A methionine on a strand of the target, with a leucine-rich helix nearby, marks the site where a 64-residue minibinder is modelled. The target is a YokE-like PH domain-containing protein from Bacillota, possibly just one domain of it. Every structure and binding outcome here is a computational prediction, not a measurement.

Target sequence: MKENEIKEFLNSQNINFAKQSTIWATIKPTIGAYNNGFGDTMHVMKDHILHFNNEGLAIFAIDDNSGRILKDTLKFFPIQDIKLNLKMNVLGLLLTISTEKGDIEFKIRKSIIGCPWHKENLSFILLGMSAPKE

Starting binder: FNNITIVTRDGIETIVDFEKLTARQIKDLIDALLDADDVTVEWNSKDGLKKGQFESAREEYERQ

Predicted complex (target, then binder):
Amino acid sequence: MKENEIKEFLNSQNINFAKQSTIWATIKPTIGAYNNGFGDTMHVMKDHILHFNNEGLAIFAIDDNSGRILKDTLKFFPIQDIKLNLKMNVLGLLLTISTEKGDIEFKIRKSIIGCPWHKENLSFILLGMSAPKE
Amino acid sequence: FNNITIVTRDGIETIVDFEKLTARQIKDLIDALLDADDVTVEWNSKDGLKKGQFESAREEYERQ
Repeated sequence: MKENEIKEFLNSQNINFAKQSTIWATIKPTIGAYNNGFGDTMHVMKDHILHFNNEGLAIFAIDDNSGRILKDTLKFFPIQDIKLNLKMNVLGLLLTISTEKGDIEFKIRKSIIGCPWHKENLSFILLGMSAPKE
Repeated sequence: FNNITIVTRDGIETIVDFEKLTARQIKDLIDALLDADDVTVEWNSKDGLKKGQFESAREEYERQ
């Protein structure tokens, strides 16, 4: 999947595309995911794209077989409505998104075959998680 | 930048103080950690996320 396809999709939805802010992730079934509207798809369409822009976090599903963007799955979480925890170990990263409706969990691999943009983008996202206090 | 905690396989815990590091130095460390074997690291937004913090960090990196 090319990152430009993701840029075009987000722009069509009036969501600003930020450089080096897009990663591939796999959703884990949680009650918080059900309560945030992932329940119908998360057992079938596990792969998602996460995009971290200035205003918040955009999330949408990818068809596992075709790699096509599932346009009707787009969700946006304003930055003020969430908290993030990222834990990294030898197996990869676990992202926990804490919302008022519960926690959404994603597994993030350190690299993705066919997505050369993923690892560098992940590195910049982690830099942002280390962000200045100001 | 905020501190992170690194734990190696043998259980040795190291706290890295980012306060005096540049954005490039921090990114270089992150890149090394992504390539590392046997480490555990945690990032947390306990105090909340700030609007634009991801873009601001990238802009600081690019400035250098």

In the starting model, the binder's first helix lies against the target helix that carries Ser123 and Leu127. Its third strand pairs with the target's Leu86 and Met88, and its second helix reaches the target's Phe52 and Phe124. All mutations are in the binder. Each mutant is compared with the parent, the best design so far, and replaces it only if predicted to bind better.

Does Asn2Asp/Leu34Val do anything to predicted binding at all? Not really, it is about neutral, and the parent stays. In the first helix, Leu34 rests against the target's Met88, Ser123 and Leu126. The shorter valine keeps Met88 and meets Lys110 in place of the others. Near the binder's N-terminus, Asp2 loses a backbone hydrogen bond to the target's Ser130. Both positions seem to have some latitude.

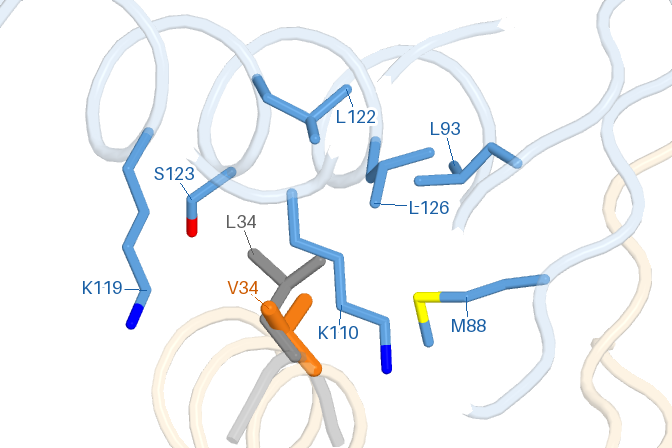
Leu34Val, with the old side chain gray, the new one orange, and target residues including Met88, Lys110 and Leu126 blue. The close-ups each come from a single predicted structure, whose polar contacts are dashed; the text follows the consensus of the predictions, so the two can differ.

Is the Phe1Ala/Ile30Pro/Leu33Tyr mutant a weaker or stronger partner for the target? Far weaker, the prediction suggests, with no reliable placement of the binder. In the parent, Ile30 lies against the target's Ser123, Leu126 and Leu127, Phe1 covers Ser130 to Pro132, and Leu33 only grazes the target. Proline lacks the backbone NH that a helix needs, making it a plausible culprit, though its effect is not isolated.

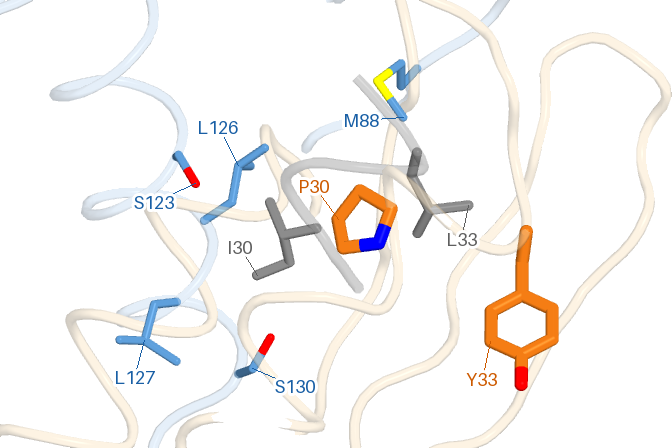
Ile30Pro and Leu33Tyr, laid onto the parent's pose, with the target's Met88, Ser123, Leu126 and Leu127.

Would Gly48Asn/Glu60Arg strengthen how the binder grips the target? Yes, it is predicted to, and this mutant becomes the parent. Neither original residue has a steady partner. Now Asn48, in a loop, forms a backbone hydrogen bond with the target's Lys133, while Arg60, in the second helix, bonds to the backbone of Pro132. Arginine's reach and hydrogen bond donors suit exposed carbonyls, and either mutation may help secure the target's tail.

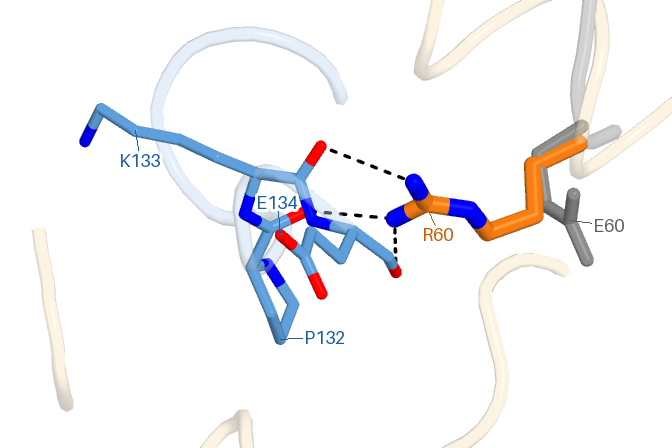
Glu60Arg beside the target's Pro132, Lys133 and Glu134.

Would Leu34Arg/Tyr61His disrupt binding to the target? Yes, severely in the model, which finds no dependable arrangement. In this parent, Leu34 contacts the target's Leu122 and Ser123, and Tyr61 in the second helix lies on Phe124 and Leu127. Arginine brings a charge to a largely greasy patch flanked by the target's Lys110 and Lys119, while histidine offers less nonpolar surface than tyrosine. Either could be responsible.

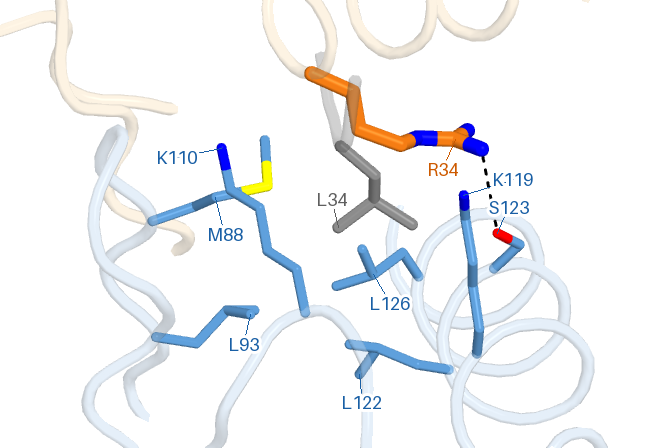
Leu34Arg among the target's Met88, Lys110, Lys119, Leu122 and Leu126.

Relative to the parent, would Glu19Asp/Val39Ala be expected to raise or lower binding? Lower it, most likely. The binder's loop residue Glu19 only brushes the target's Pro132, and aspartate finds no steady partner. On the third strand, valine and alanine alike skim the target's Met88 to Val90. These contacts explain little, although alanine's lower preference for strands might matter.

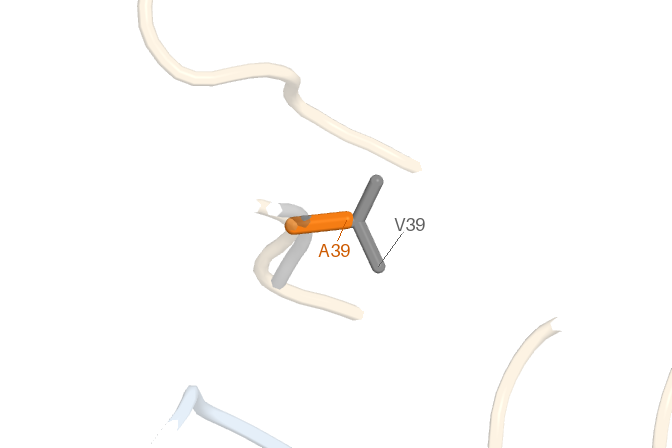
Val39Ala, with no target residue close enough to be drawn.

Which word fits the predicted binding of Lys27Leu/Ala36Glu, stronger or weaker? Weaker, by a wide margin. From the first helix, Lys27 forms a salt bridge with the target's Glu120 and a hydrogen bond with Ser123. Leucine still touches Ser123 and Phe124 but can make neither polar interaction. Loop position 36 keeps its backbone bond to the target's Lys110, so losing the lysine seems the likelier cause.

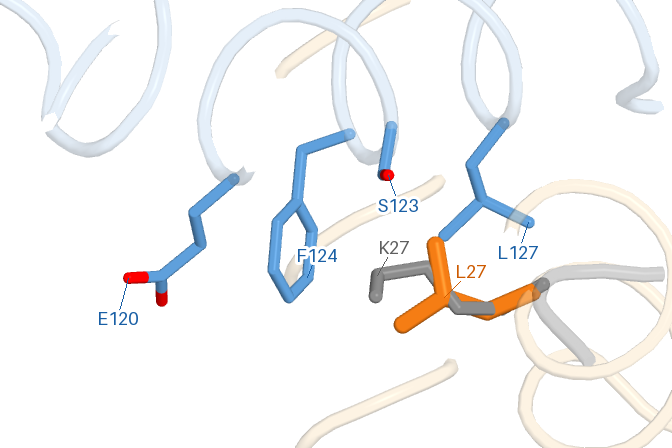
Lys27Leu facing the target's Glu120, Ser123, Phe124 and Leu127.

Does Val41Gln/Asp47Gln make any difference to modelled binding? Yes, it weakens it greatly. Gln41 keeps valine's backbone pairing and side-chain contact with the target's Met88, and loop residue 47 goes from no steady contact to a faint one. Elsewhere, the binder's Lys27 loses its salt bridge. The direct contacts leave the drop unexplained, but a polar amide may suit the strand and the methionine less well than valine does.

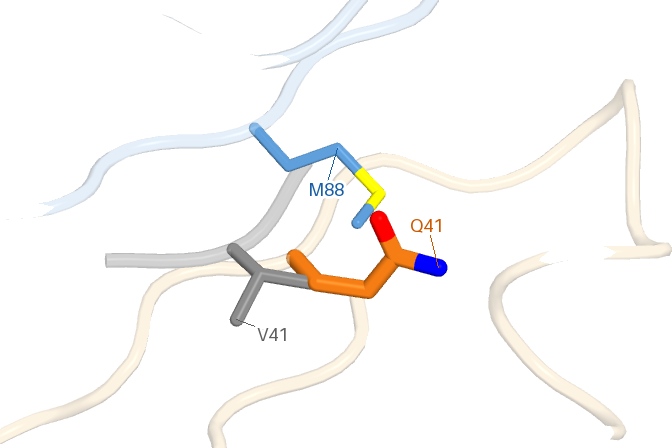
Val41Gln next to the target's Met88.

Is Leu33Ala/Arg58Tyr a weaker or stronger partner? Much weaker, it appears from the model. Arg58, in the second helix, hydrogen-bonds to the backbone of the target's Lys19. Tyrosine lies against Lys19, Gln20 and Phe124 but lacks that bond. Position 33 is marginal to the interface before and after, though shrinking it could loosen the binder's own core.

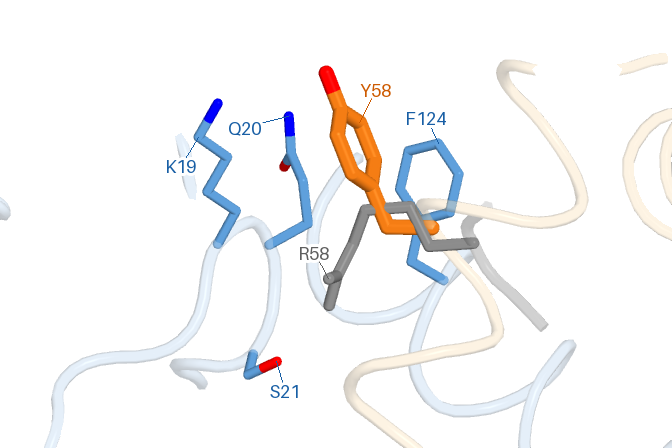
Arg58Tyr near the target's Lys19, Gln20 and Phe124.

Would Asp37Phe/Arg58His/Arg60Tyr tighten the binder's grip? No, the predicted grip is far weaker. His58 trades the bond to the target's Lys19 backbone for one to Gln20, and Tyr60 gives up the bond to Pro132. Loop residue 37 hardly reaches the target's Val90 in either form. The rings may be poor substitutes for long, flexible arginines that can reach backbone carbonyls.

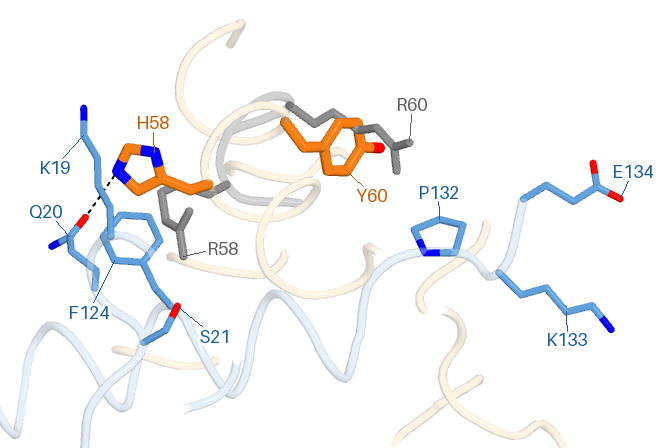
Arg58His and Arg60Tyr, with the target's Lys19, Gln20, Phe124 and Pro132.

Would Asp31Lys/Leu33Ala disrupt binding? Yes, the predicted loss is large. Asp31, in the first helix, sits close to the target's like-charged Glu120, so reversing its charge looks attractive. Yet lysine forms no salt bridge and loses aspartate's hydrogen bond to Ser123. Ala33 again has little target contact, and because both poorly scoring mutants that contain it carry another mutation, its share remains unknown.

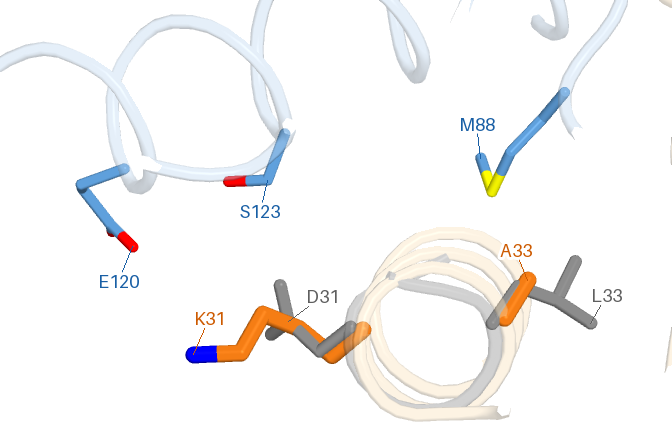
Asp31Lys and Leu33Ala, with the target's Met88, Glu120 and Ser123.

Compared with the parent, should Phe1Tyr/Ala23Phe/Arg58Ile raise or lower binding? The prediction is that it lowers it. The parent's Phe1 lies against the target's Leu84 to Leu86 and Met129, whereas Tyr1 merely brushes Lys133. Phe23, in the first helix, gains contact with the target's Leu127, Ala131 and Pro132. Ile58 cannot bond to the target's Lys19 backbone, a loss shared by the other replacements of Arg58, and the added packing may not compensate.

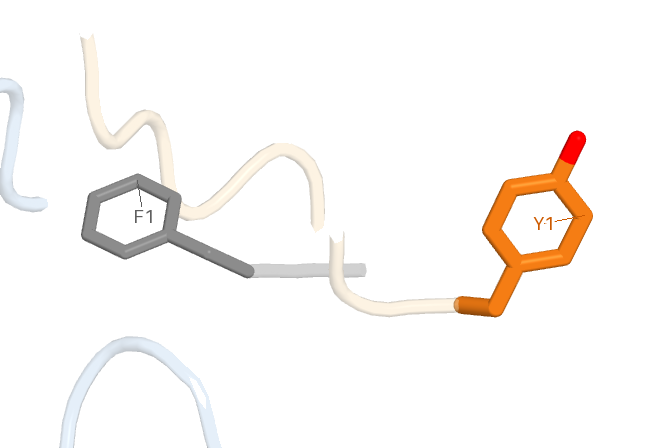
Phe1Tyr, with the old binder laid onto the new pose and no target residue near enough to draw.

Stronger or weaker: which describes the computed binding of Phe18Ser/Phe54Tyr? Weaker. In the second helix, Tyr54 keeps phenylalanine's contacts with the target's Phe52, Ile125, Gly128 and Met129, but its hydroxyl gains no target partner in this nonpolar pocket. Loop residue Ser18 adds a hydrogen bond to the backbone of the target's Ser130 while giving up a large hydrophobic side chain. Either change could carry the cost.

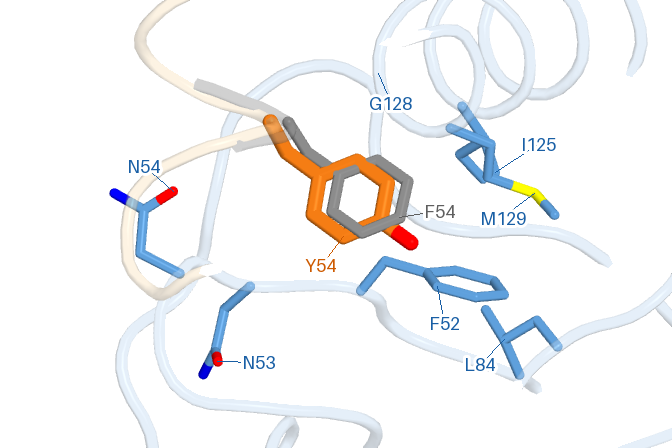
Phe54Tyr among the target's Phe52, Ile125, Gly128 and Met129.

Does Ala36Arg/Glu42Val change predicted binding at all? Not appreciably, so the parent is kept. Position 36 bonds to the target's Lys110 through its backbone, as it does with alanine or glutamate, which suggests the side chain matters little. On the third strand, Val42 loses most of glutamate's contact with the target's Lys87 without evident cost.

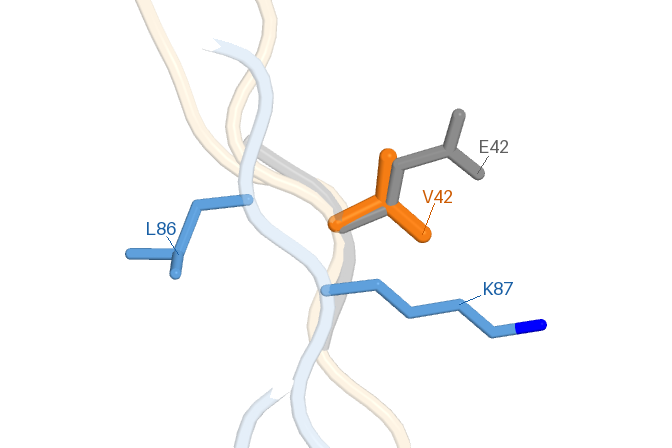
Glu42Val beside the target's Leu86 and Lys87.

Is Phe18Leu/Ser45Asn/Leu49Phe a weaker or stronger partner for the target? Stronger, the model indicates, and it takes over as parent. In the loop before the second helix, Phe49 retains leucine's contacts with the target's Ile79 and Leu84 and adds Met129. A larger ring plausibly fills this hydrophobic patch better, though the mutations are not tested separately. Leu18 still rests on the target's Ser130, and position 45 has no steady partner either way.

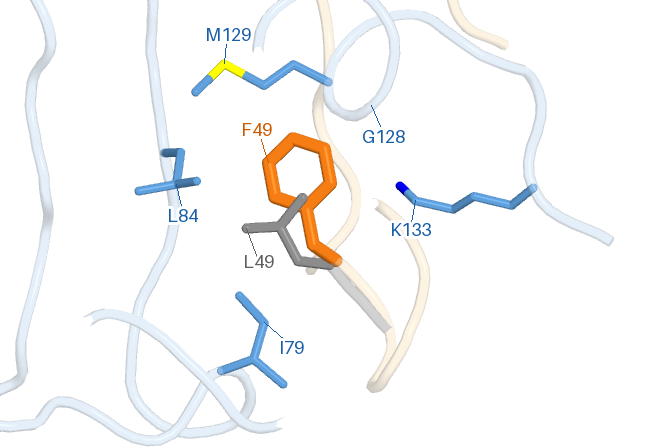
Leu49Phe with the target's Ile79, Leu84 and Met129.

Would Glu19Asp/Asn44His strengthen the grip? Yes, predicted binding improves, and this becomes the parent. Where Glu19 lies against the target's Pro132, Asp19 forms a salt bridge with Lys133, and the binder's Ala23 gains a backbone bond to Glu134. Strand position 44 has no steady contact before or after. Glu19Asp made no such bridge alongside Val39Ala in an earlier parent, so any benefit seems to depend on context.

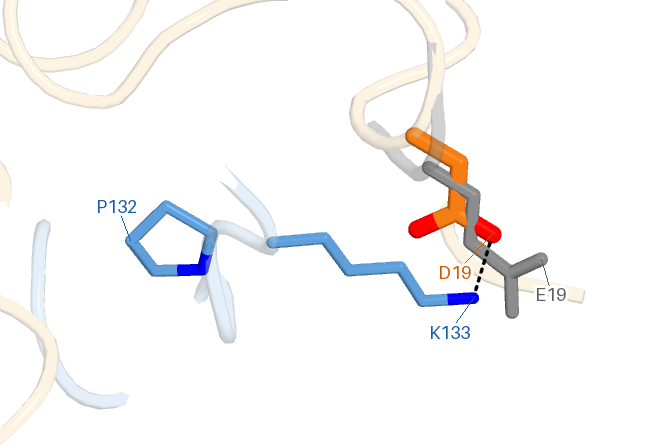
Glu19Asp beside the target's Pro132 and Lys133.

Would Asn2Thr/Phe49Thr disrupt binding? Yes, it is expected to weaken it. In this parent, Phe49 nestles among the target's Phe52, Gly56, Ile79, Ile82 and Leu84. Threonine hydrogen-bonds to the backbone of Ile79 and Ile82 but covers less of the pocket, probably a poor trade. Thr2 also loses the bond to the target's Ser130, and the binder's Asp19 loses its salt bridge.

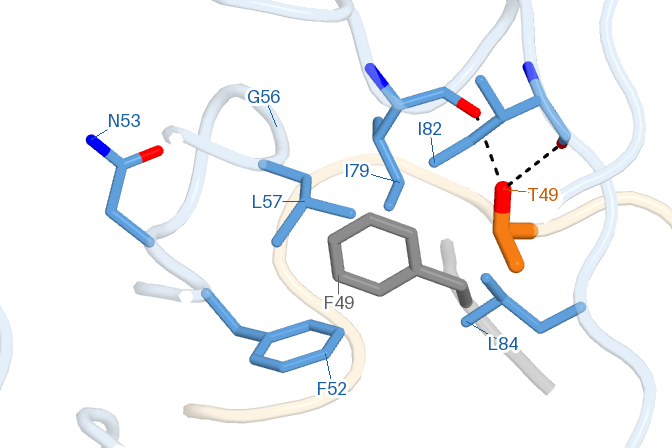
Phe49Thr among the target's Phe52, Gly56, Ile79, Ile82 and Leu84.

Relative to the parent, would Phe49Tyr/Phe54Ala be expected to raise or lower binding? Lower it sharply, so the parent stands. Tyr49 keeps the ring's contacts and adds hydrogen bonds to the backbone of the target's Asn53 and Gly56. Ala54, however, leaves the target's Phe52, Ile125 and Met129 behind and scarcely reaches Gly128. That emptied pocket is the likelier explanation.

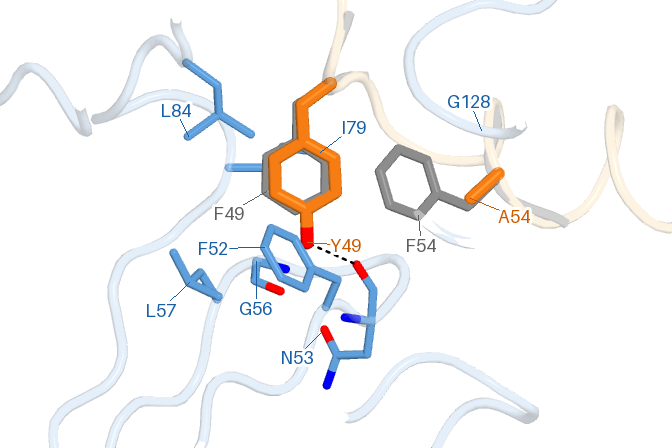
Phe49Tyr and Phe54Ala, with the target's Phe52, Asn53, Gly56, Ile79 and Gly128.

The best design overall carries Phe18Leu/Glu19Asp/Asn44His/Ser45Asn/Gly48Asn/Leu49Phe/Glu60Arg. It is predicted to bind far better than the starting design, with a confidently modelled interface.

Final binder: FNNITIVTRDGIETIVDLDKLTARQIKDLIDALLDADDVTVEWHNKDNFKKGQFESARERYERQ

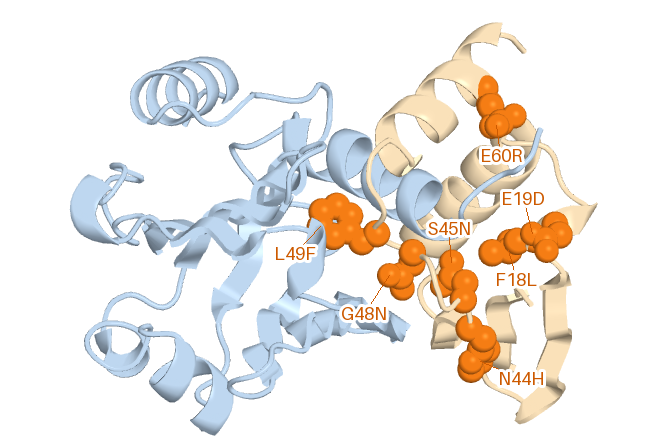
The whole final complex, with the target pale blue, the binder pale orange, and side chains that differ from the start as orange spheres.

What does this target want from a binder? Since the mutations come in groups, individual preferences are inferences. The predictions favor a hydrophobic center: binder Ile30 and Leu34 against the target's Leu126 and its neighbors, Val41 and Trp43 paired with the strand bearing Leu86 and Met88, Phe49 by Ile79 and Leu84, Phe54 by Phe52 and Ile125, and Tyr61 on Phe124.

Around that center, they favor well-placed polar groups. Binder Lys27 and Asp31 engage the target's Ser123, Lys27 also pairs with Glu120, and Asp35 pairs with Lys119. Arginines at binder positions 58 and 60 reach the target's backbone, and Asp19 can bridge to its Lys133. Binder positions 2, 36 and 42 appear more forgiving.

The predictions argue against proline in the first helix, a positive charge at 34, a polar side chain at 41, small residues at 49 or 54, and replacing the polar anchors at 27, 31, 58 and 60.